# Nanobody substitutions against Cas2

Cas2 is a CRISPR-associated endoribonuclease, here from Pseudomonadota. The site on it comprised a helix, an adjoining loop and neighboring strands.

Target sequence: MALNARRSWLIAYDIADPGRLNRVHRYLKGEAVPIQYSIFATNASANGIRRVHDALAMQIDPRRDDVRIYLLPQSLDISGIGSSFLPEGLLLPNHASLA

Starting nanobody: DVQLVESGGGLVQAGGSLRLSCAASGFTFSDYLMYWGRQAPGKGREWVSGISHDGSRTAYASSVKGRFTISRDNAKNTLYLQMNNLKPEDTALYYCVKYRSLIVTEDNPPPSDNYWGQGTQVTVSS

Predicted structure:
């Protein structure tokens, strides 16, 4: 993946402590788009997602919390995704608009 | 093989200072978030301070904030912890920790674990 290329990423989390959960959620609201309560999506370059990765890792307890970052396929088949799955205005790398 | 070798621990009077070092090898150091952790006698391991892969972000446990400074030198594959105004409650075995990647791949399937060094002892006398 080219360093400048922007890709779509999913960020899923399960945070055991309410205080850490609130801080993680607040951080992600500034960097990504909520899909549902514990899942965000973002468009980012390789460098961009690394910055998000490190910010999340610094906020969580690695023994109690579970955070996973998934790279979405460039040719995602959106016909299988209902309107409530992806928030309005999310842009995918293949230019499909879900809005 | 990943190796993390801590040094710089020792016996120091309360109010004193120490600088810990961690020499890293067996992985691309500049790609990874790094932590210092510690384990006091009779207690579990606790997180002390972390630093992003490029050094641009740092974080500290509330008990050490303002007294400890984490840094890294990616050219030397070395992580540091400057500890000032040491207190008896800082007495612990201090560990260098390589943070796992949160990015899921075929080569990094969940669950994944951090890697901990052997530790260096810090003892603060009152």

Numbering is sequential along each chain. All structures and outcomes came from computational prediction, without experimental confirmation.

Initially, the binder's CDR1 and CDR2 lay against the target helix around Asp54 and Met58, while CDR3 reached between helix and strand, pairing backbones with target Ile69. Each variant was built on, and compared with, the incumbent, the best design so far.

## A59D/S101T/L102N

A59D/S101T/L102N was inferior by the score. In CDR3, Leu102 had packed against target His53, Ala57, Ile60, Val67 and Ile69. Asn102 added hydrogen bonds but packed only against His53, suggesting a poor trade in this largely nonpolar pocket. Binder positions 59 and 101 remained peripheral.

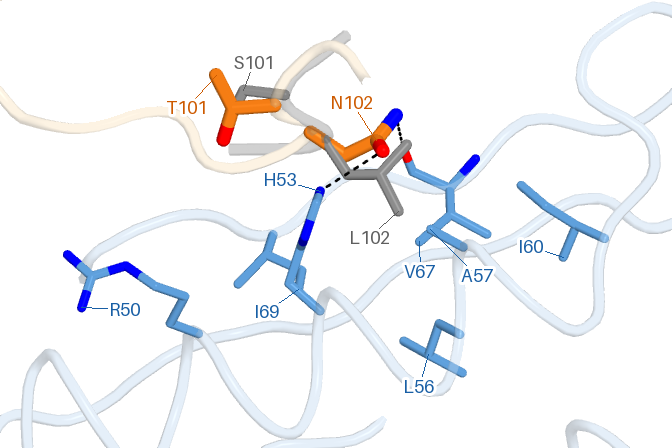
L102N and S101T near target His53, Val67 and Ile69, with old side chains gray, new ones orange and target residues blue. Only one of the repeated predictions is pictured each time, with dashes for its possible hydrogen bonds; a bond that most other predictions lack is treated as absent in the text.

## S101R

S101R proved far inferior by the score. The binder's Ser101 had only grazed target His53, and arginine yielded no reliable pose. Crowding or repulsion from target Arg50 was possible, but the contacts left the cause open.

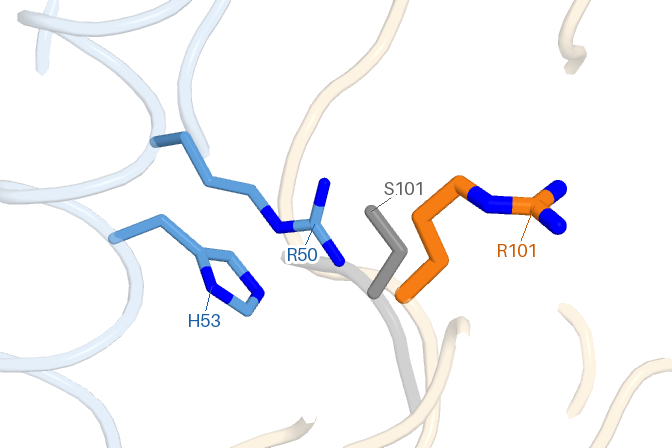
S101R beside target Arg50 and His53.

## L102T

The score put L102T far below the incumbent, and the complex could not be modelled confidently. Threonine, short and polar, probably could not fill the target pocket that leucine had occupied.

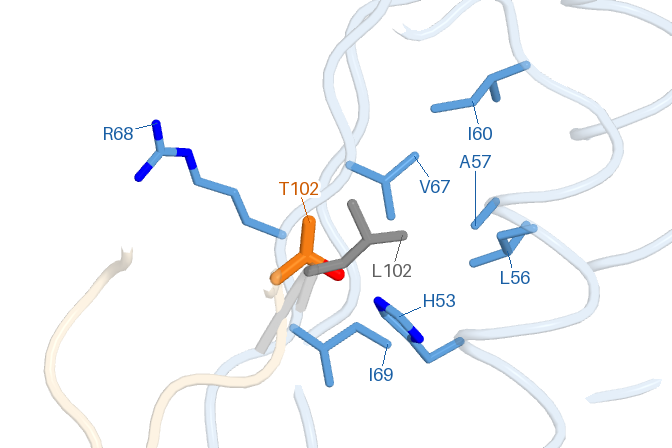
L102T among target His53, Ala57, Ile60, Val67 and Ile69.

## Y99W/S101E/V104Q

Y99W/S101E/V104Q was also far inferior. Binder Tyr99 had rested on target Ala57 and Pro62, and Val104 on target Arg68 and Tyr70. With no dependable pose, the effects of added bulk, charge and polarity in CDR3 could not be separated.

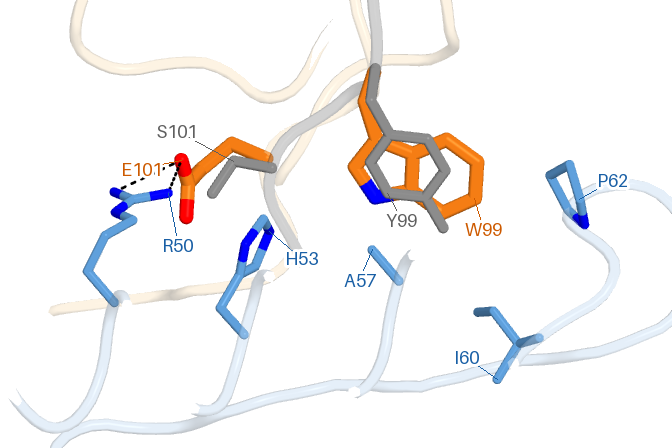
Y99W and S101E near target His53, Ala57 and Pro62.

## L102W

By the score, L102W was inferior. Tryptophan kept the backbone hydrogen bonds and reached target Leu56, but lost packing on Ile69, while binder Val104 and Pro110 left target Arg68. The double ring may have been too large to seat well.

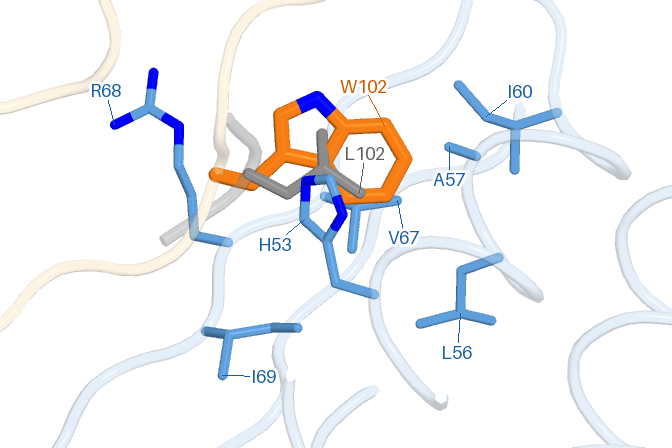
L102W among target His53, Leu56, Val67 and Ile69.

## R57I

R57I was superior by the score and became the incumbent. In CDR2, Arg57 had lain against target Ala55 and Met58; isoleucine packed on Met58. Since it added no new partner, the benefit plausibly came from replacing a flexible, charged side chain with a hydrophobic one on a nonpolar patch.

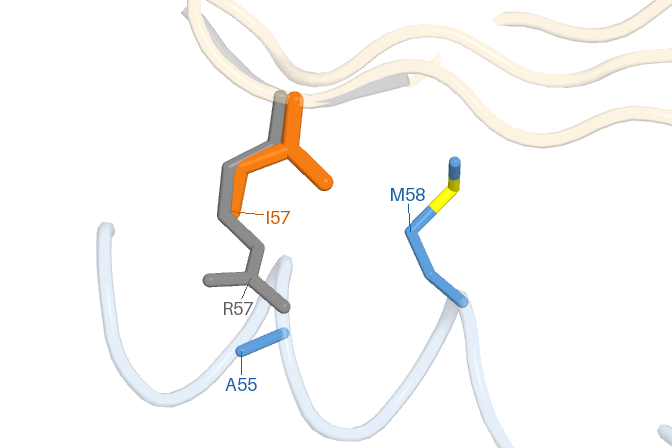
R57I beside target Ala55 and Met58.

## L102F/P110E

L102F/P110E scored as superior and was carried forward. Phe102 retained leucine's contacts and added target Leu56 and Arg68, while binder Ile103 gained target Ile49 and His53. Glu110 gave up proline's packing on Arg68 and found no stable partner. A better-filled pocket was the likely explanation, although neither substitution was tried alone.

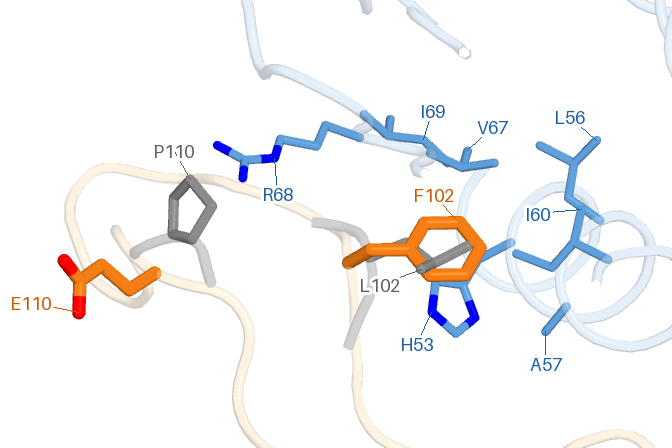
L102F and P110E with target His53, Leu56, Arg68 and Ile69.

## L33I/G50D/I103F

L33I/G50D/I103F was far inferior to this incumbent. Binder Ile33 preserved leucine's contacts with target Asp54 and Met58, but Asp50 pressed a charge against Met58, which glycine had scarcely reached. Phe103 kept most of isoleucine's packing, losing target Arg50. Either the misplaced charge or the larger ring could have been costly.

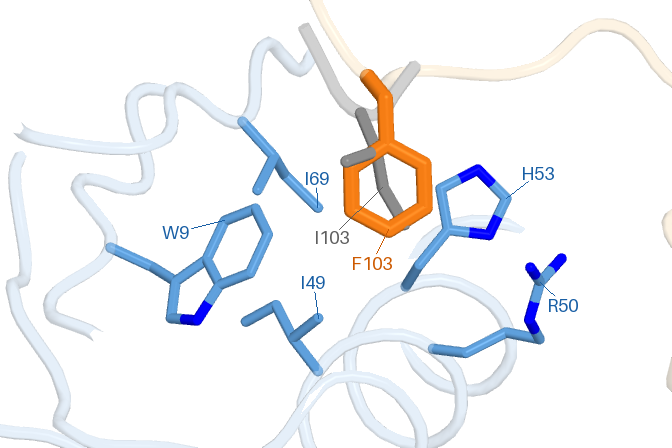
I103F among target Trp9, Ile49, Arg50, His53 and Ile69.

## L33F/G50N/Y99F

For L33F/G50N/Y99F, the score was far inferior and the pose uncertain. Binder Leu33 and Gly50 both adjoined target Met58, so enlarging them may have crowded the helix. Phe99 also lacked the hydroxyl of Tyr99, which had packed on target His53 and Ala57.

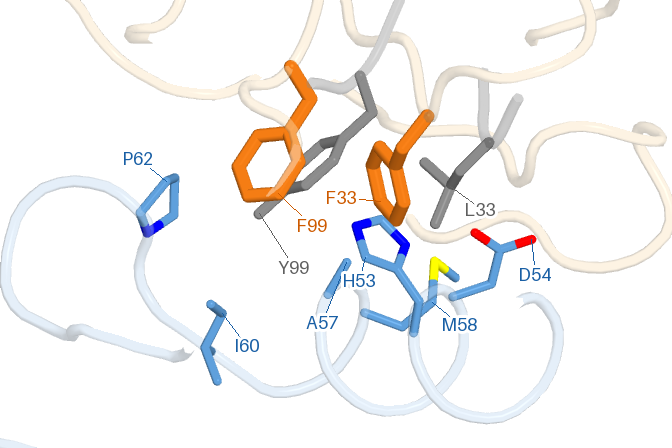
L33F and Y99F near target His53, Asp54, Ala57 and Met58.

## L33N/F102S/P111V

L33N/F102S/P111V came out far inferior. Ser102 kept the backbone hydrogen bonds and added one to target Val67, yet lost all of phenylalanine's packing. Binder Asn33 hydrogen-bonded to target Asp54, and Val111 packed on target Arg68. These gains apparently could not offset an emptied pocket and the loss of binder Asp31's salt bridge with target Arg50.

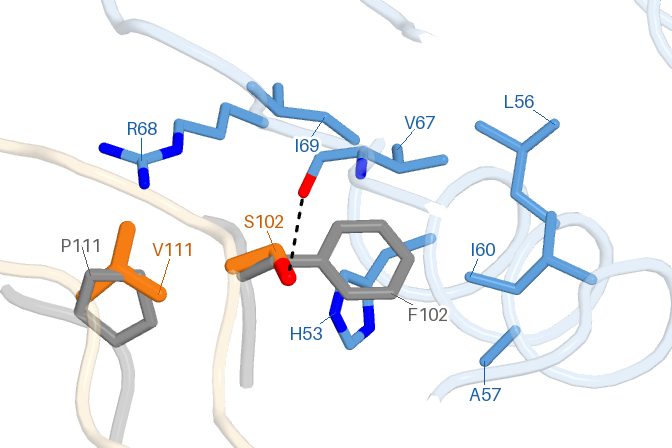
F102S and P111V with target His53, Val67, Arg68 and Ile69.

## V104I/D113E/N114D

With V104I/D113E/N114D the score was superior, making this the incumbent. Like valine, Ile104 paired backbones with target Ile69 and Leu71 and packed on Tyr70, but it also packed on Ile69. Binder Phe102 gained target Ile60, and Pro111 settled on target Arg68. Positions 113 and 114 made no lasting target contact before or after, so isoleucine was the probable, though unisolated, contributor.

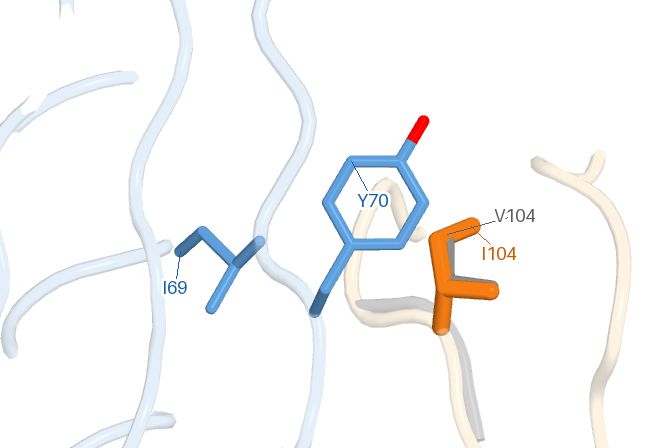
V104I against target Ile69 and Tyr70.

## Y99I/S101H/T105F

Y99I/S101H/T105F was far inferior by the score and gave no trustworthy pose. It removed the binder's Tyr99 ring from the target helix, enlarged Ser101, and replaced Thr105, which had packed on target Trp9 and Leu71. The contacts could not assign the loss to any one substitution.

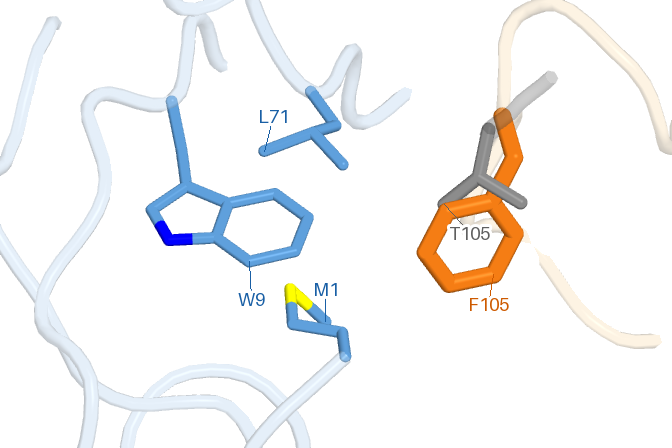
T105F near target Met1, Trp9 and Leu71.

## D31K/I104W

The score rated D31K/I104W far inferior. In CDR1, Asp31 had formed a salt bridge with target Arg50; lysine brought a like charge and made only a backbone hydrogen bond. Trp104 kept the strand pairing but lost packing on target Ile69. Both changes plausibly hurt.

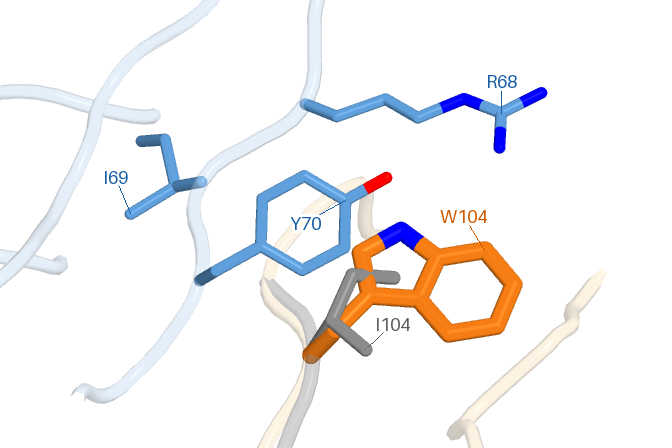
I104W beside target Arg68, Ile69 and Tyr70.

## D31E/I57P/Y99L

D31E/I57P/Y99L likewise scored far below the incumbent. Despite keeping the charge, binder Glu31 lost the salt bridge to target Arg50. Pro57 hardly reached target Met58, and Leu99 traded target His53 and Ala57 for Pro62. Together they seemed to loosen the hold on the helix.

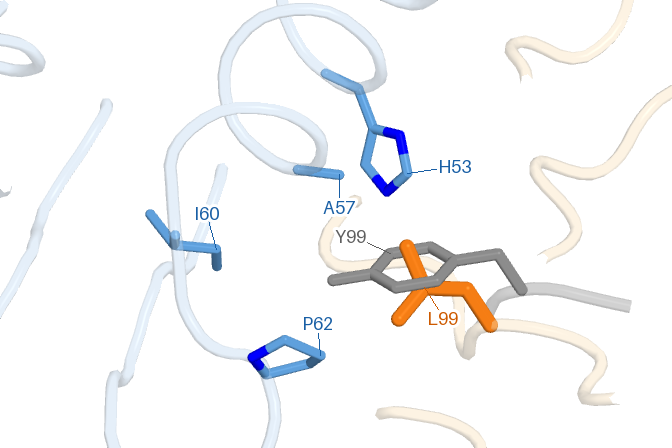
Y99L near target His53, Ala57, Ile60 and Pro62.

## R100S

R100S was inferior by the score. The binder's Arg100 had only brushed target His53 and Pro62, and serine still brushed His53, so direct contacts explained little. Arginine might have supported the CDR3 conformation or attracted nearby target Asp65.

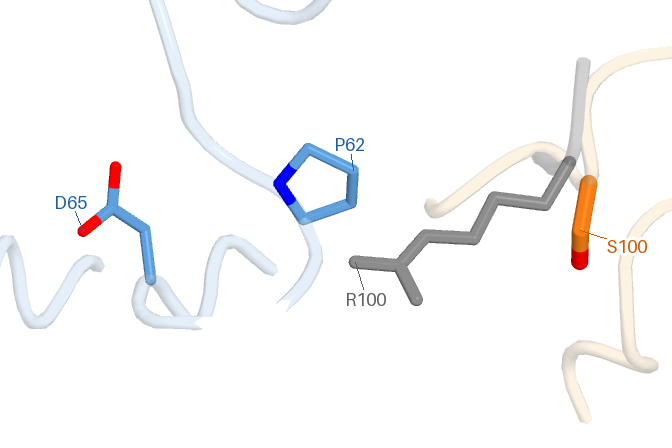
R100S near target Pro62 and Asp65.

## F102L/I104E

F102L/I104E was far inferior by the score. Restoring leucine at binder position 102 lost packing on target Leu56, Ile60, Arg68 and Ile69. Glu104 formed a salt bridge with Arg68 but no longer packed on Ile69. The new charge pair apparently did not compensate for the lost packing.

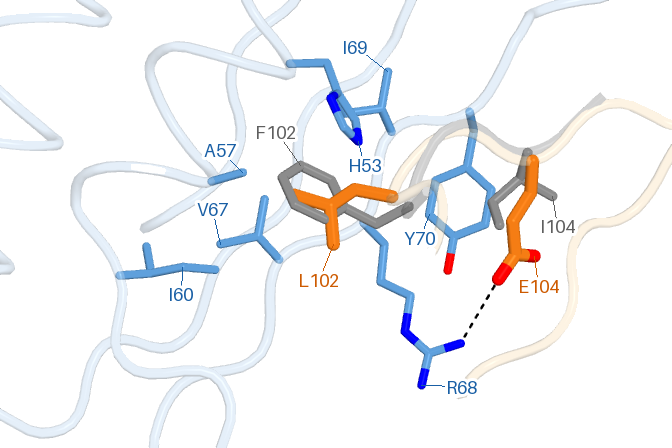
F102L and I104E with target Ile60, Arg68, Ile69 and Tyr70.

## The resulting design

The best design overall carried R57I/L102F/V104I/P110E/D113E/N114D. It was far superior to the start by the score, with a confidently predicted interface.

Final nanobody: DVQLVESGGGLVQAGGSLRLSCAASGFTFSDYLMYWGRQAPGKGREWVSGISHDGSITAYASSVKGRFTISRDNAKNTLYLQMNNLKPEDTALYYCVKYRSFIITEDNPEPSEDYWGQGTQVTVSS

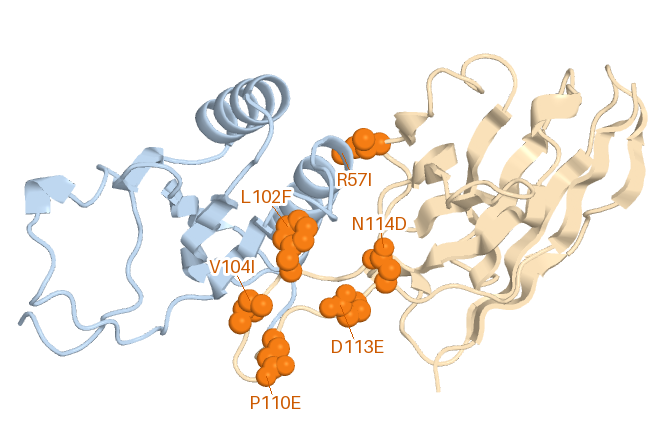
The final complex, target pale blue and binder pale orange, with side chains that differ from the start as orange spheres.

## What the predictions favored against Cas2

The predictions favored a hydrophobic CDR3 paired with the target strand at Ile69 and Leu71. Binder position 102 suited phenylalanine, or otherwise leucine, in the pocket between helix and strand. Beside it, the best design used isoleucines at 103 and 104 and threonine at 105 to cover target Trp9, Ile49 and Ile69 through Leu71.

Along the target helix, the favored binder had isoleucine at 57 and leucine at 33 against Met58, tyrosine at 99 against His53 and Ala57, and aspartate at 31 opposite Arg50. Binder His53, never varied, hydrogen-bonded to target Asn47 and Asp54. Small serine at binder position 101 and arginine at 100 were worth keeping, for less evident reasons.

The predictions disfavored small polar residues or tryptophan at binder position 102, and arginine at 101. Variants with larger residues at binder position 50, replacements for Tyr99, or polar or very bulky residues at 104 also fared poorly, though always alongside other substitutions. New hydrogen bonds or salt bridges did not rescue variants that gave up hydrophobic packing in CDR3.